Nanobody variants against a bacterial toxin

Target, a bacterial toxin: MDIIWDKNKNDLLKLSRNISFEEISEKIVNKEYIDIIENPIREDQLYFIMSINNYIWILLFIIDEKLNIVLKTAFPSRKFNMKYGGRK

Starting nanobody binder, numbered sequentially along the chain: QVQLVESGGALVQPGGSLRLSCAASGFTGPILTMRWYRQAPGKEREWVAAILLLLDHPTYEDSVKGRFTISRDDARNTVYLQMNSLKPEDTAVYYCAAEDSSRPYYSRDETGYLHWGQGTQVTVSS

Here is the predicted structure of the unmutated complex.
């Protein structure tokens, strides 16, 4: 299982949201996520639901034809925090 | 040539258990998901369960959650559906389906890209 990402996107997330794909990938390898759900609007997108700093984050990813996990973006979600926020 | 072969369908009493198998062969690349669907007489085919193989992550339709368990045997390229606490409303033809890596996405509702098996009949009746 390989986890890959765009370097420029990762740099932007570090600056704008104080989070990195390196730390997210560590959580994925250790199965530190609450759920994986499909995006009902975009047929090739999946979400990791995970807790980071006591808040629910959505990690958007795809799986490419070589079975790489390609991380696309990460953002905190008020909607999912209301749904999952008591689960730690 | 891609083939999915279901087996294990039977007549069982309410409250009973049954284990379905789906053997996959002929795929030229990795399989992304394997899934179970069912179709009762006069009804549309509905999703039951799926497993995202790369992450070993199972998902279930709400009406079967807690009663059904999807699992896999990589050595035999086979997935199973363990069905417990069976009810008459579980009566259906059960279909195995698979998504290969050439279209790498995960959606229970989009089925046009799936490879399908022939189905196996499950009947729950006293």
């Amino acid at each position: 299982m390989d986890i890959i990402w765009d370097k420029n996107k990762n740099d932007l997330l570090k600056l704008s949201r104080n989070i990195s794909f390196e730390e997210i990938s560590e959580k994925i390898v250790n199965k530190e996520y609450i759920d994986i759900i499909e995006n009902p609007i975009r047929e090739d997108q999946l979400y990791f639901i995970m807790s980071i700093n006591n808040y629910i984050w959505i990690l958007l990813f795809i799986i490419d034809e070589k079975l790489n996990i390609v991380l696309k973006t990460a953002f905190p979600s008020r909607k999912f925090n209301m749904k999952y926020g008591g689960r730690k | 040539q891609v083939q999915l072969v279901e087996s294990g369908g039977a007549l069982v009493q309410p409250g009973g258990s049954l284990r379905l198998s789906c053997a996959a062969s002929g795929f030229t690349g990795p399989i992304l998901t394997m899934r179970w669907y069912r179709q009762a007489p006069g009804k549309e085919r509905e999703w039951v369960a799926a497993i995202l193989l790369l992450l070993d992550h199972p998902t279930y339709e709400d009406s079967v959650k807690g009663r059904f368990t999807i699992s896999r045997d990589d050595a035999r390229n086979t997935v199973y559906l363990q069905m417990n606490s069976l009810k008459p409303e579980d009566t259906a033809v059960y279909y195995c389906a698979a998504e290969d890596s050439s279209r790498p996405y995960y959606s229970r509702d989009e089925t046009g890209y799936l490879h399908w098996g022939q189905g196996t009949q499950v009947t729950v009746s006293s």

All structures and binding effects here are computed, not measured.

Step 1 is Y105S, in CDR3, where the tyrosine rests against the target's loop residues E43 and D44. Predicted affinity (Y105S): an improvement over the starting design. The serine only grazes E43, binder Y106 picks up the contact with D44, and binder R108 loses a backbone hydrogen bond to target E38. A smaller residue may let its neighbor settle against the loop. Y105S is carried forward into the running best.

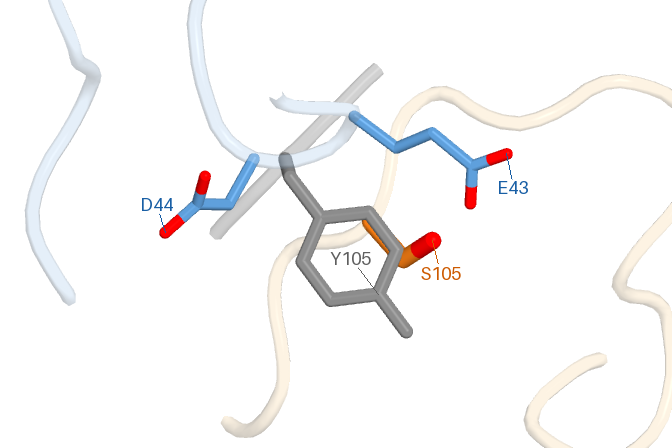
Y105S beside target E43 and D44, with the old side chain gray, the new one orange and target residues blue. Throughout, dashed lines are the polar contacts of just the one model drawn; the text follows the consensus of the predictions, so the two can differ.

Step 2 is L54V, in CDR2. The leucine touches a hydrophobic cluster of target M1, I63, L67 and I69. The modeled complex suggests that L54V leaves binding about level with the running best. Valine gives up I63 but keeps the others, apparently enough nonpolar contact for this site. Leucine stays.

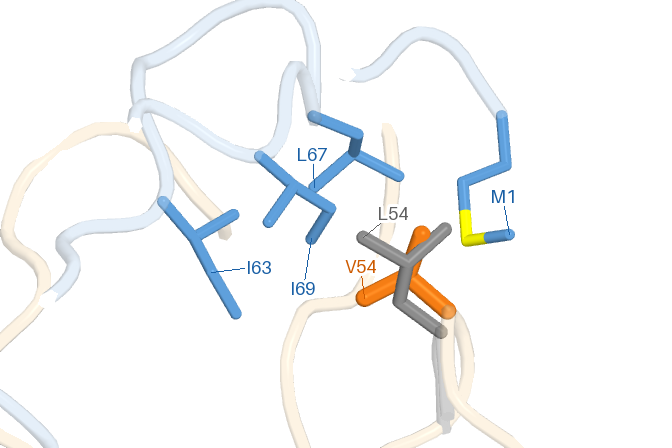
L54V with target M1, I63, L67 and I69.

Step 3 is P104E, at a CDR3 proline that just brushes target D44 and I63. In predicted binding, P104E falls far behind the running best. No reliable pose emerges. Proline may hold the loop's shape, and glutamate also brings negative charge toward an acidic part of the target.

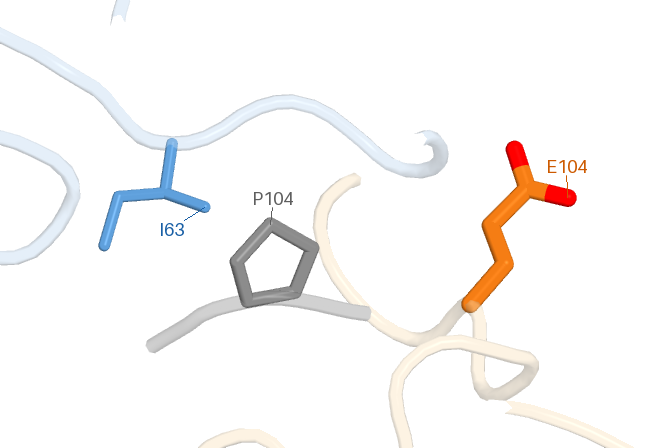
P104E laid onto the earlier design's pose, near target I63.

Step 4 is Y106H, in CDR3. The tyrosine lies against target E38, D44 and L46, and its backbone hydrogen-bonds to that of target E43. Predicted affinity (Y106H): a decline from the running best. Histidine holds no lasting contact, and binder S101 loses its hydrogen bond and packing with target E65. The smaller, more polar ring probably cannot cover the same surface.

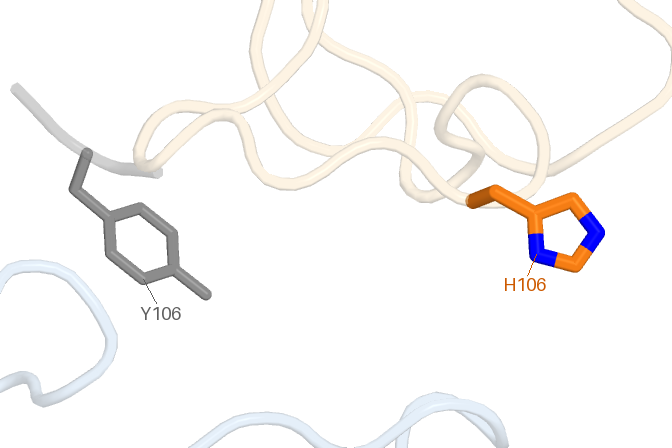
Y106H, with the old binder laid onto the new pose and no target residue close enough to draw.

Step 5 is E110K, at a CDR3 glutamate close to the like charge of target E43. The model suggests that E110K does not appreciably change binding versus the running best. Lysine forms a salt bridge with target E38 and hydrogen bonds with E43, and binder R35 also pairs with E38. However, binder S101 lets go of target E65, and binder Y106 of target D44. The gains and losses may cancel, and the change is not kept.

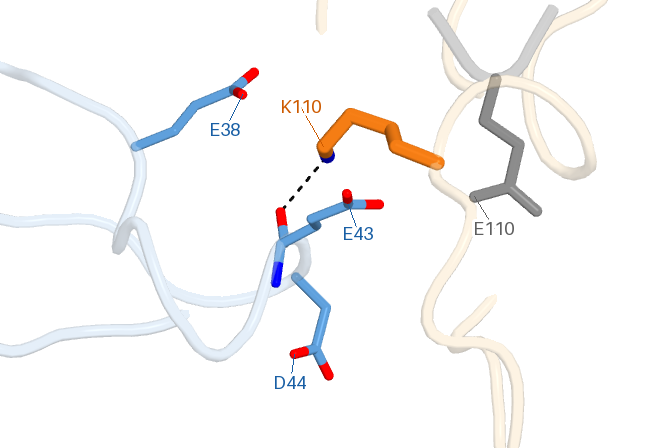
E110K with target E38, E43 and D44.

Step 6 is P30L, in CDR1, where the proline sits against target L67. For expected binding, P30L is a large setback relative to the running best. The complex cannot be modeled with confidence. Since leucine is also nonpolar, the position seems to depend on proline's compact shape or its restraint on the backbone.

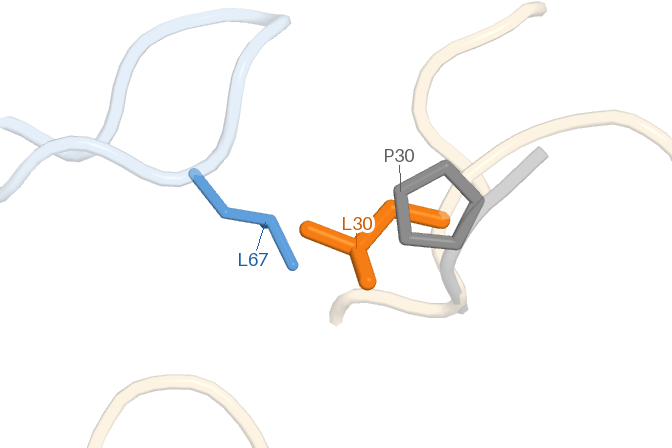
P30L laid onto the earlier design's pose, beside target L67.

Step 7 is L32F, at a CDR1 leucine in contact with I63 on a target strand. Computed affinity (L32F): a decline from the running best. Phenylalanine reaches both I63 and target L67, but binder S101 loses its hydrogen bond and packing with target E65. The bulkier ring may gain its extra contact by displacing CDR3.

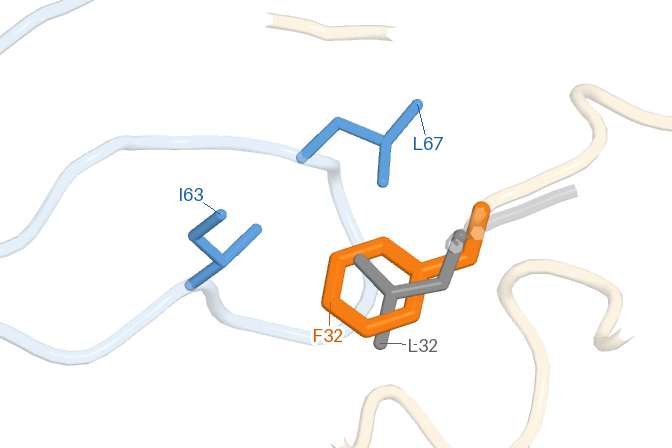
L32F with target I63 and L67.

Step 8 is S107N, at a CDR3 serine that touches target E43. The modeled complex suggests that S107N loosens binding compared with the running best. The binder adopts a different pose, in which asparagine only skims target I3. The original arrangement may lack room for the larger side chain.

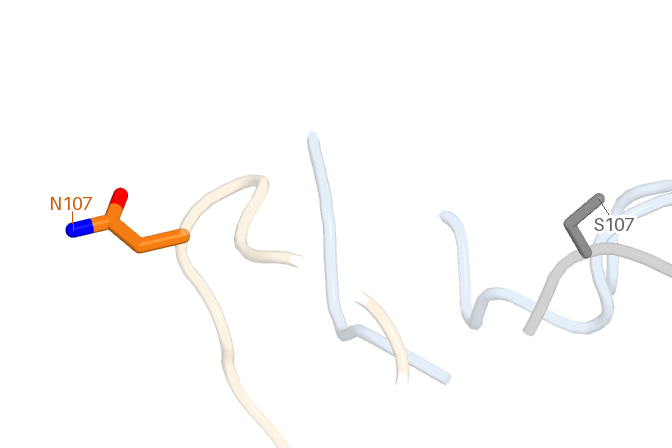
S107N, with the old binder laid onto the new pose and no target residue within drawing range.

Step 9 is G29Y, at a CDR1 glycine with no stable target contact. In predicted binding, G29Y is an improvement over the running best. The tyrosine lies against target E65, in a loop, and probably extends the interface without disturbing existing contacts. The running best now carries Y105S and G29Y.

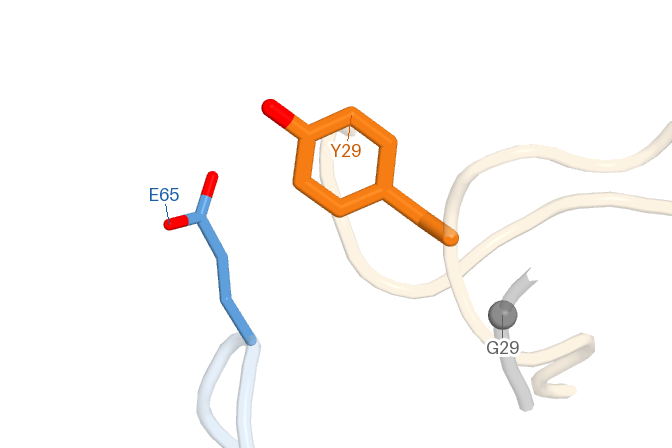
G29Y beside target E65.

Step 10 is L54G. In the running best, this CDR2 leucine meets target I63, L67 and I69. Predicted affinity (L54G): a steep decline from the running best. The variant has no dependable pose. Valine was tolerated here, so the likely requirement is a nonpolar side chain to cover the cluster, which glycine cannot supply.

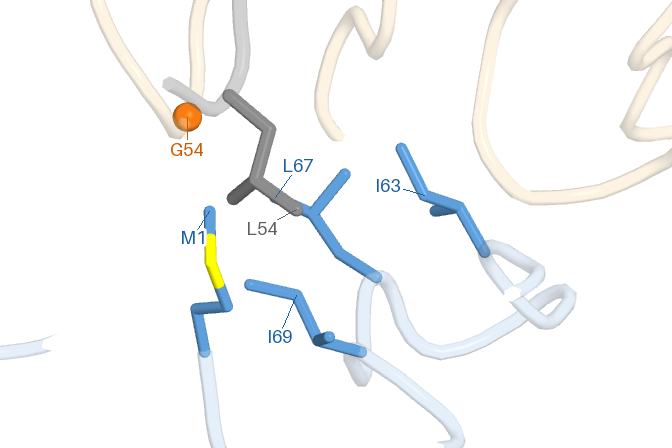
L54G with target M1, I63, L67 and I69.

Step 11 is S101F, in CDR3. The serine nestles against target E65 and hydrogen-bonds to its backbone. The model suggests that S101F greatly weakens binding versus the running best. Phenylalanine touches target I63, D64 and E65, but the hydrogen bond is gone. Broader contact seems a poor substitute for a small hydroxyl fitted to the target's backbone.

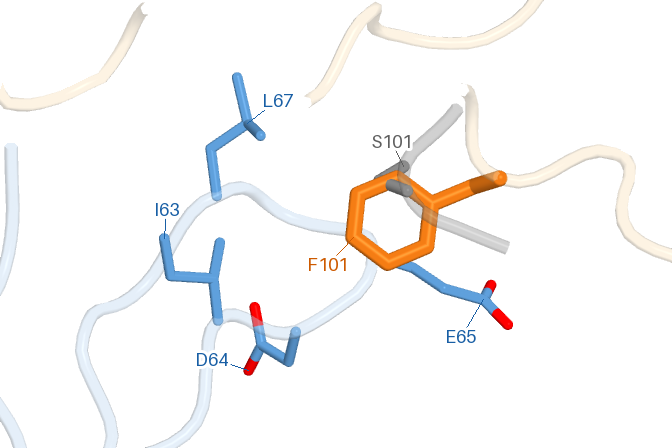
S101F with target I63, D64, E65 and L67.

Step 12 is H57M, at a CDR2 histidine that hydrogen-bonds to target D35 and leans on target I36. In computed binding, H57M is a major loss relative to the running best. Methionine keeps the I36 contact without the hydrogen bond, which suggests that this strand needs a polar partner as well as packing.

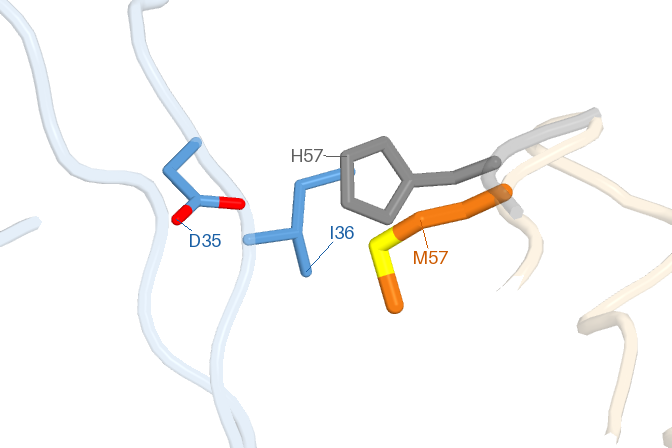
H57M with target D35 and I36.

Step 13 is S101N, again replacing the serine bonded to the backbone of target E65. Expected affinity (S101N): a large decline from the running best. Asparagine hydrogen-bonds to the backbones of target D64 and E65, but the pose shifts. Binder L52 gains target I36, while binder L54 loses target L67 and binder Y106 loses target L46. Fitting the longer side chain appears to cost hydrophobic packing elsewhere.

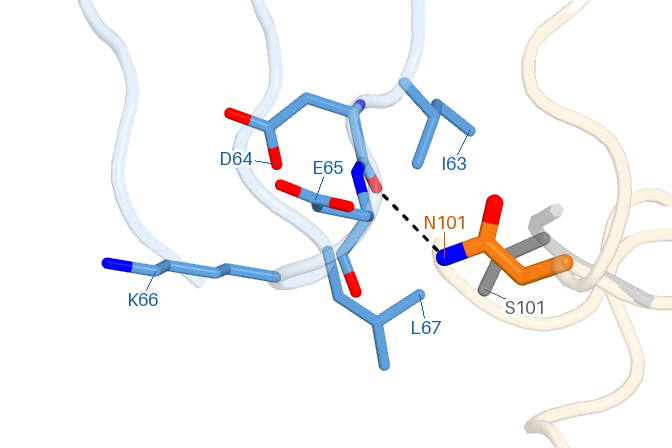
S101N with target I63, D64, E65, K66 and L67.

Step 14 is Y106L. The tyrosine now contacts target D44 and L46 and shares a backbone hydrogen bond with target E43. The modeled complex suggests that Y106L loosens binding versus the running best. Leucine retains only L46, although binder S101 gains contact with target L67. Taken with Y106H, this implies that tyrosine's long ring is useful for spanning the hydrophobic strand residue and the acidic loop.

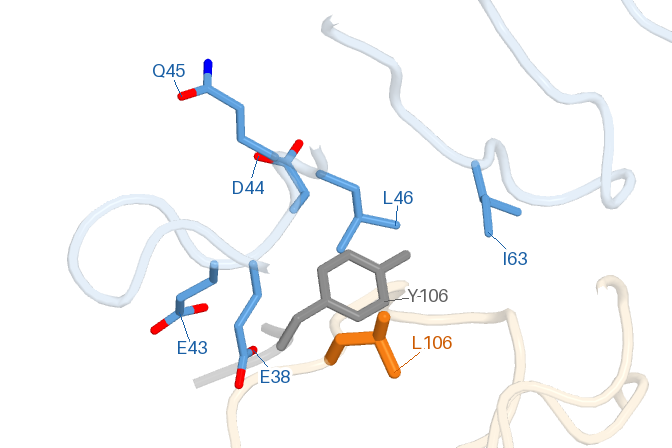
Y106L with target E38, E43, D44, Q45, L46 and I63.

Step 15 is S101G, at the same serine that touches target E65 and bonds to its backbone. In predicted binding, S101G is far worse than the running best. Glycine hardly reaches E65, binder L32 loses target I63, and binder E110 comes near the like charge of target E43. With phenylalanine and asparagine also disfavored, the site seems to need both small size and a hydrogen-bonding group.

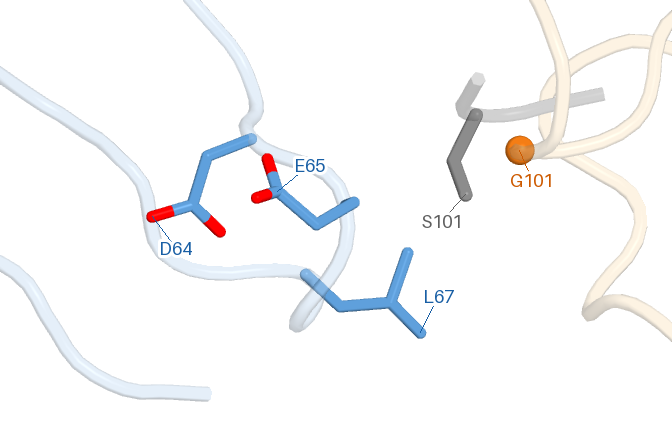
S101G with target D64, E65 and L67.

Step 16 is P30D, at the CDR1 proline resting on target L67. Computed affinity (P30D): a sharp decline from the running best. No trustworthy placement of the binder results. Aspartate is a poor partner for a leucine, but the similar result for P30L points to the loss of proline itself as the likely common cause.

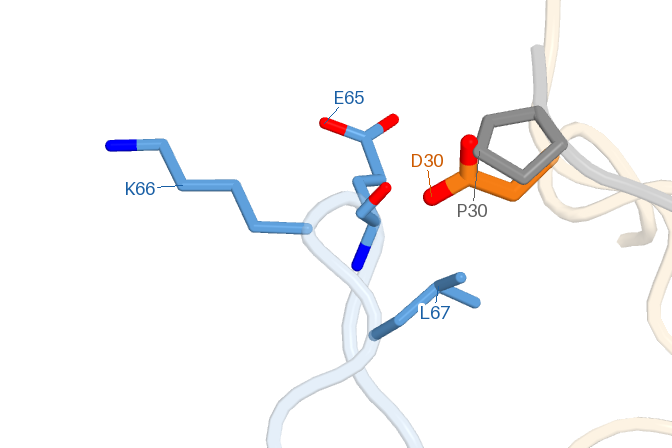
P30D laid onto the earlier design's pose, near target E65, K66 and L67.

Step 17 is L52G, at a CDR2 leucine that presses against target I63. Modeling suggests that L52G loosens binding severely compared with the running best. The binder's position becomes uncertain. Removing the side chain probably leaves a gap over I63 and may make CDR2 more flexible.

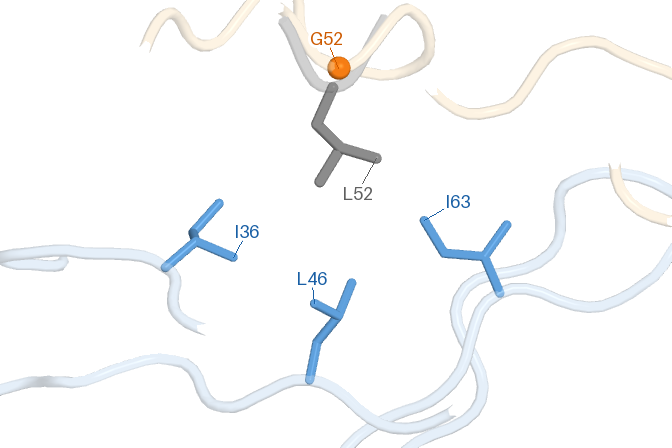
L52G laid onto the earlier design's pose, with target I36, L46 and I63.

Step 18 is L32E, at the CDR1 leucine that also meets target I63. For expected binding, L32E is a large setback from the running best. The binder takes another pose, with glutamate in only faint contact with target M1. Burying a charge against I63 is probably costly, and together with L32F this suggests a preference for a medium-sized nonpolar residue.

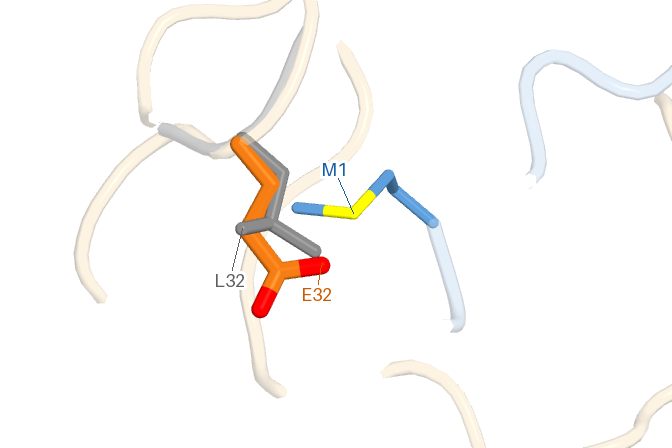
L32E near target M1, with the old binder laid onto the new pose.

Step 19 is E99Q, at a CDR3 glutamate without any persistent target contact. Predicted affinity (E99Q): an improvement over the running best. Glutamine makes no steady contact either, but binder R108 gains a salt bridge with target E38. Removing a negative charge may ease repulsion from the acidic target or free R108, though the contacts do not settle the cause. E99Q is kept.

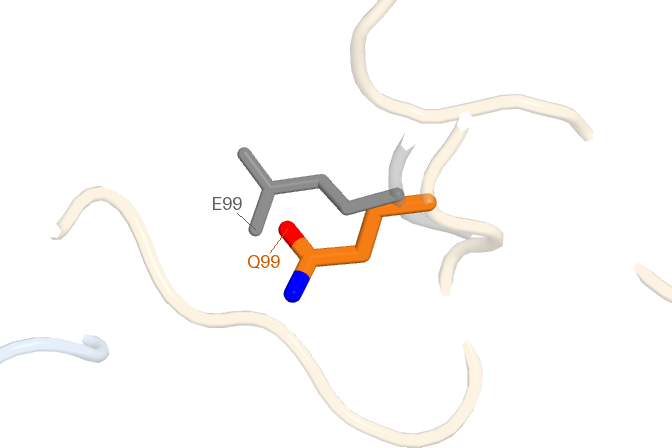
E99Q, with no target residue close enough to draw.

The overall best design carries G29Y, E99Q and Y105S. It is predicted to bind far better than the start, and its interface is modeled with confidence.

Final sequence: QVQLVESGGALVQPGGSLRLSCAASGFTYPILTMRWYRQAPGKEREWVAAILLLLDHPTYEDSVKGRFTISRDDARNTVYLQMNSLKPEDTAVYYCAAQDSSRPSYSRDETGYLHWGQGTQVTVSS

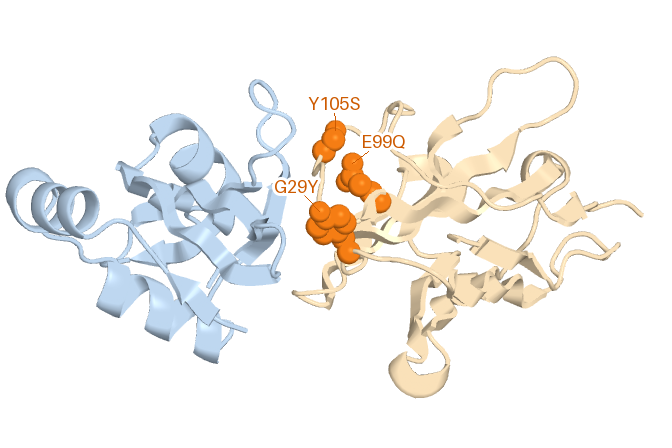
The whole final complex, with the target pale blue, the binder pale orange and the side chains that differ from the start as orange spheres.

The predictions favor a binder that covers the target's hydrophobic strands with nonpolar side chains of the right size. Binder L32 and L52 meet target I63, binder P30 meets target L67, and binder L54 spans both of these and target I69, with valine an acceptable substitute at 54. Binder L55 covers target I36, F48, F61 and I69, though no variant tests it.

Around that patch, the predictions favor closely fitted polar groups. These are serine at binder position 101 for the backbone of target E65, histidine at 57 for a hydrogen bond to the target's D35–I36 stretch, and tyrosine at 106 across target D44 and L46. They also prefer tyrosine at binder position 29, serines at 105 and 107, proline at 104, and neutral glutamine at 99, which accompanies the salt bridge from binder R108 to target E38.

They disfavor replacing binder P30 or P104, trimming binder L52 or L54 to glycine, and adding acidic residues at this already acidic interface. Extra contacts alone are a poor guide: larger side chains at binder positions 32 and 101 touch more of the target, yet are predicted to bind less well.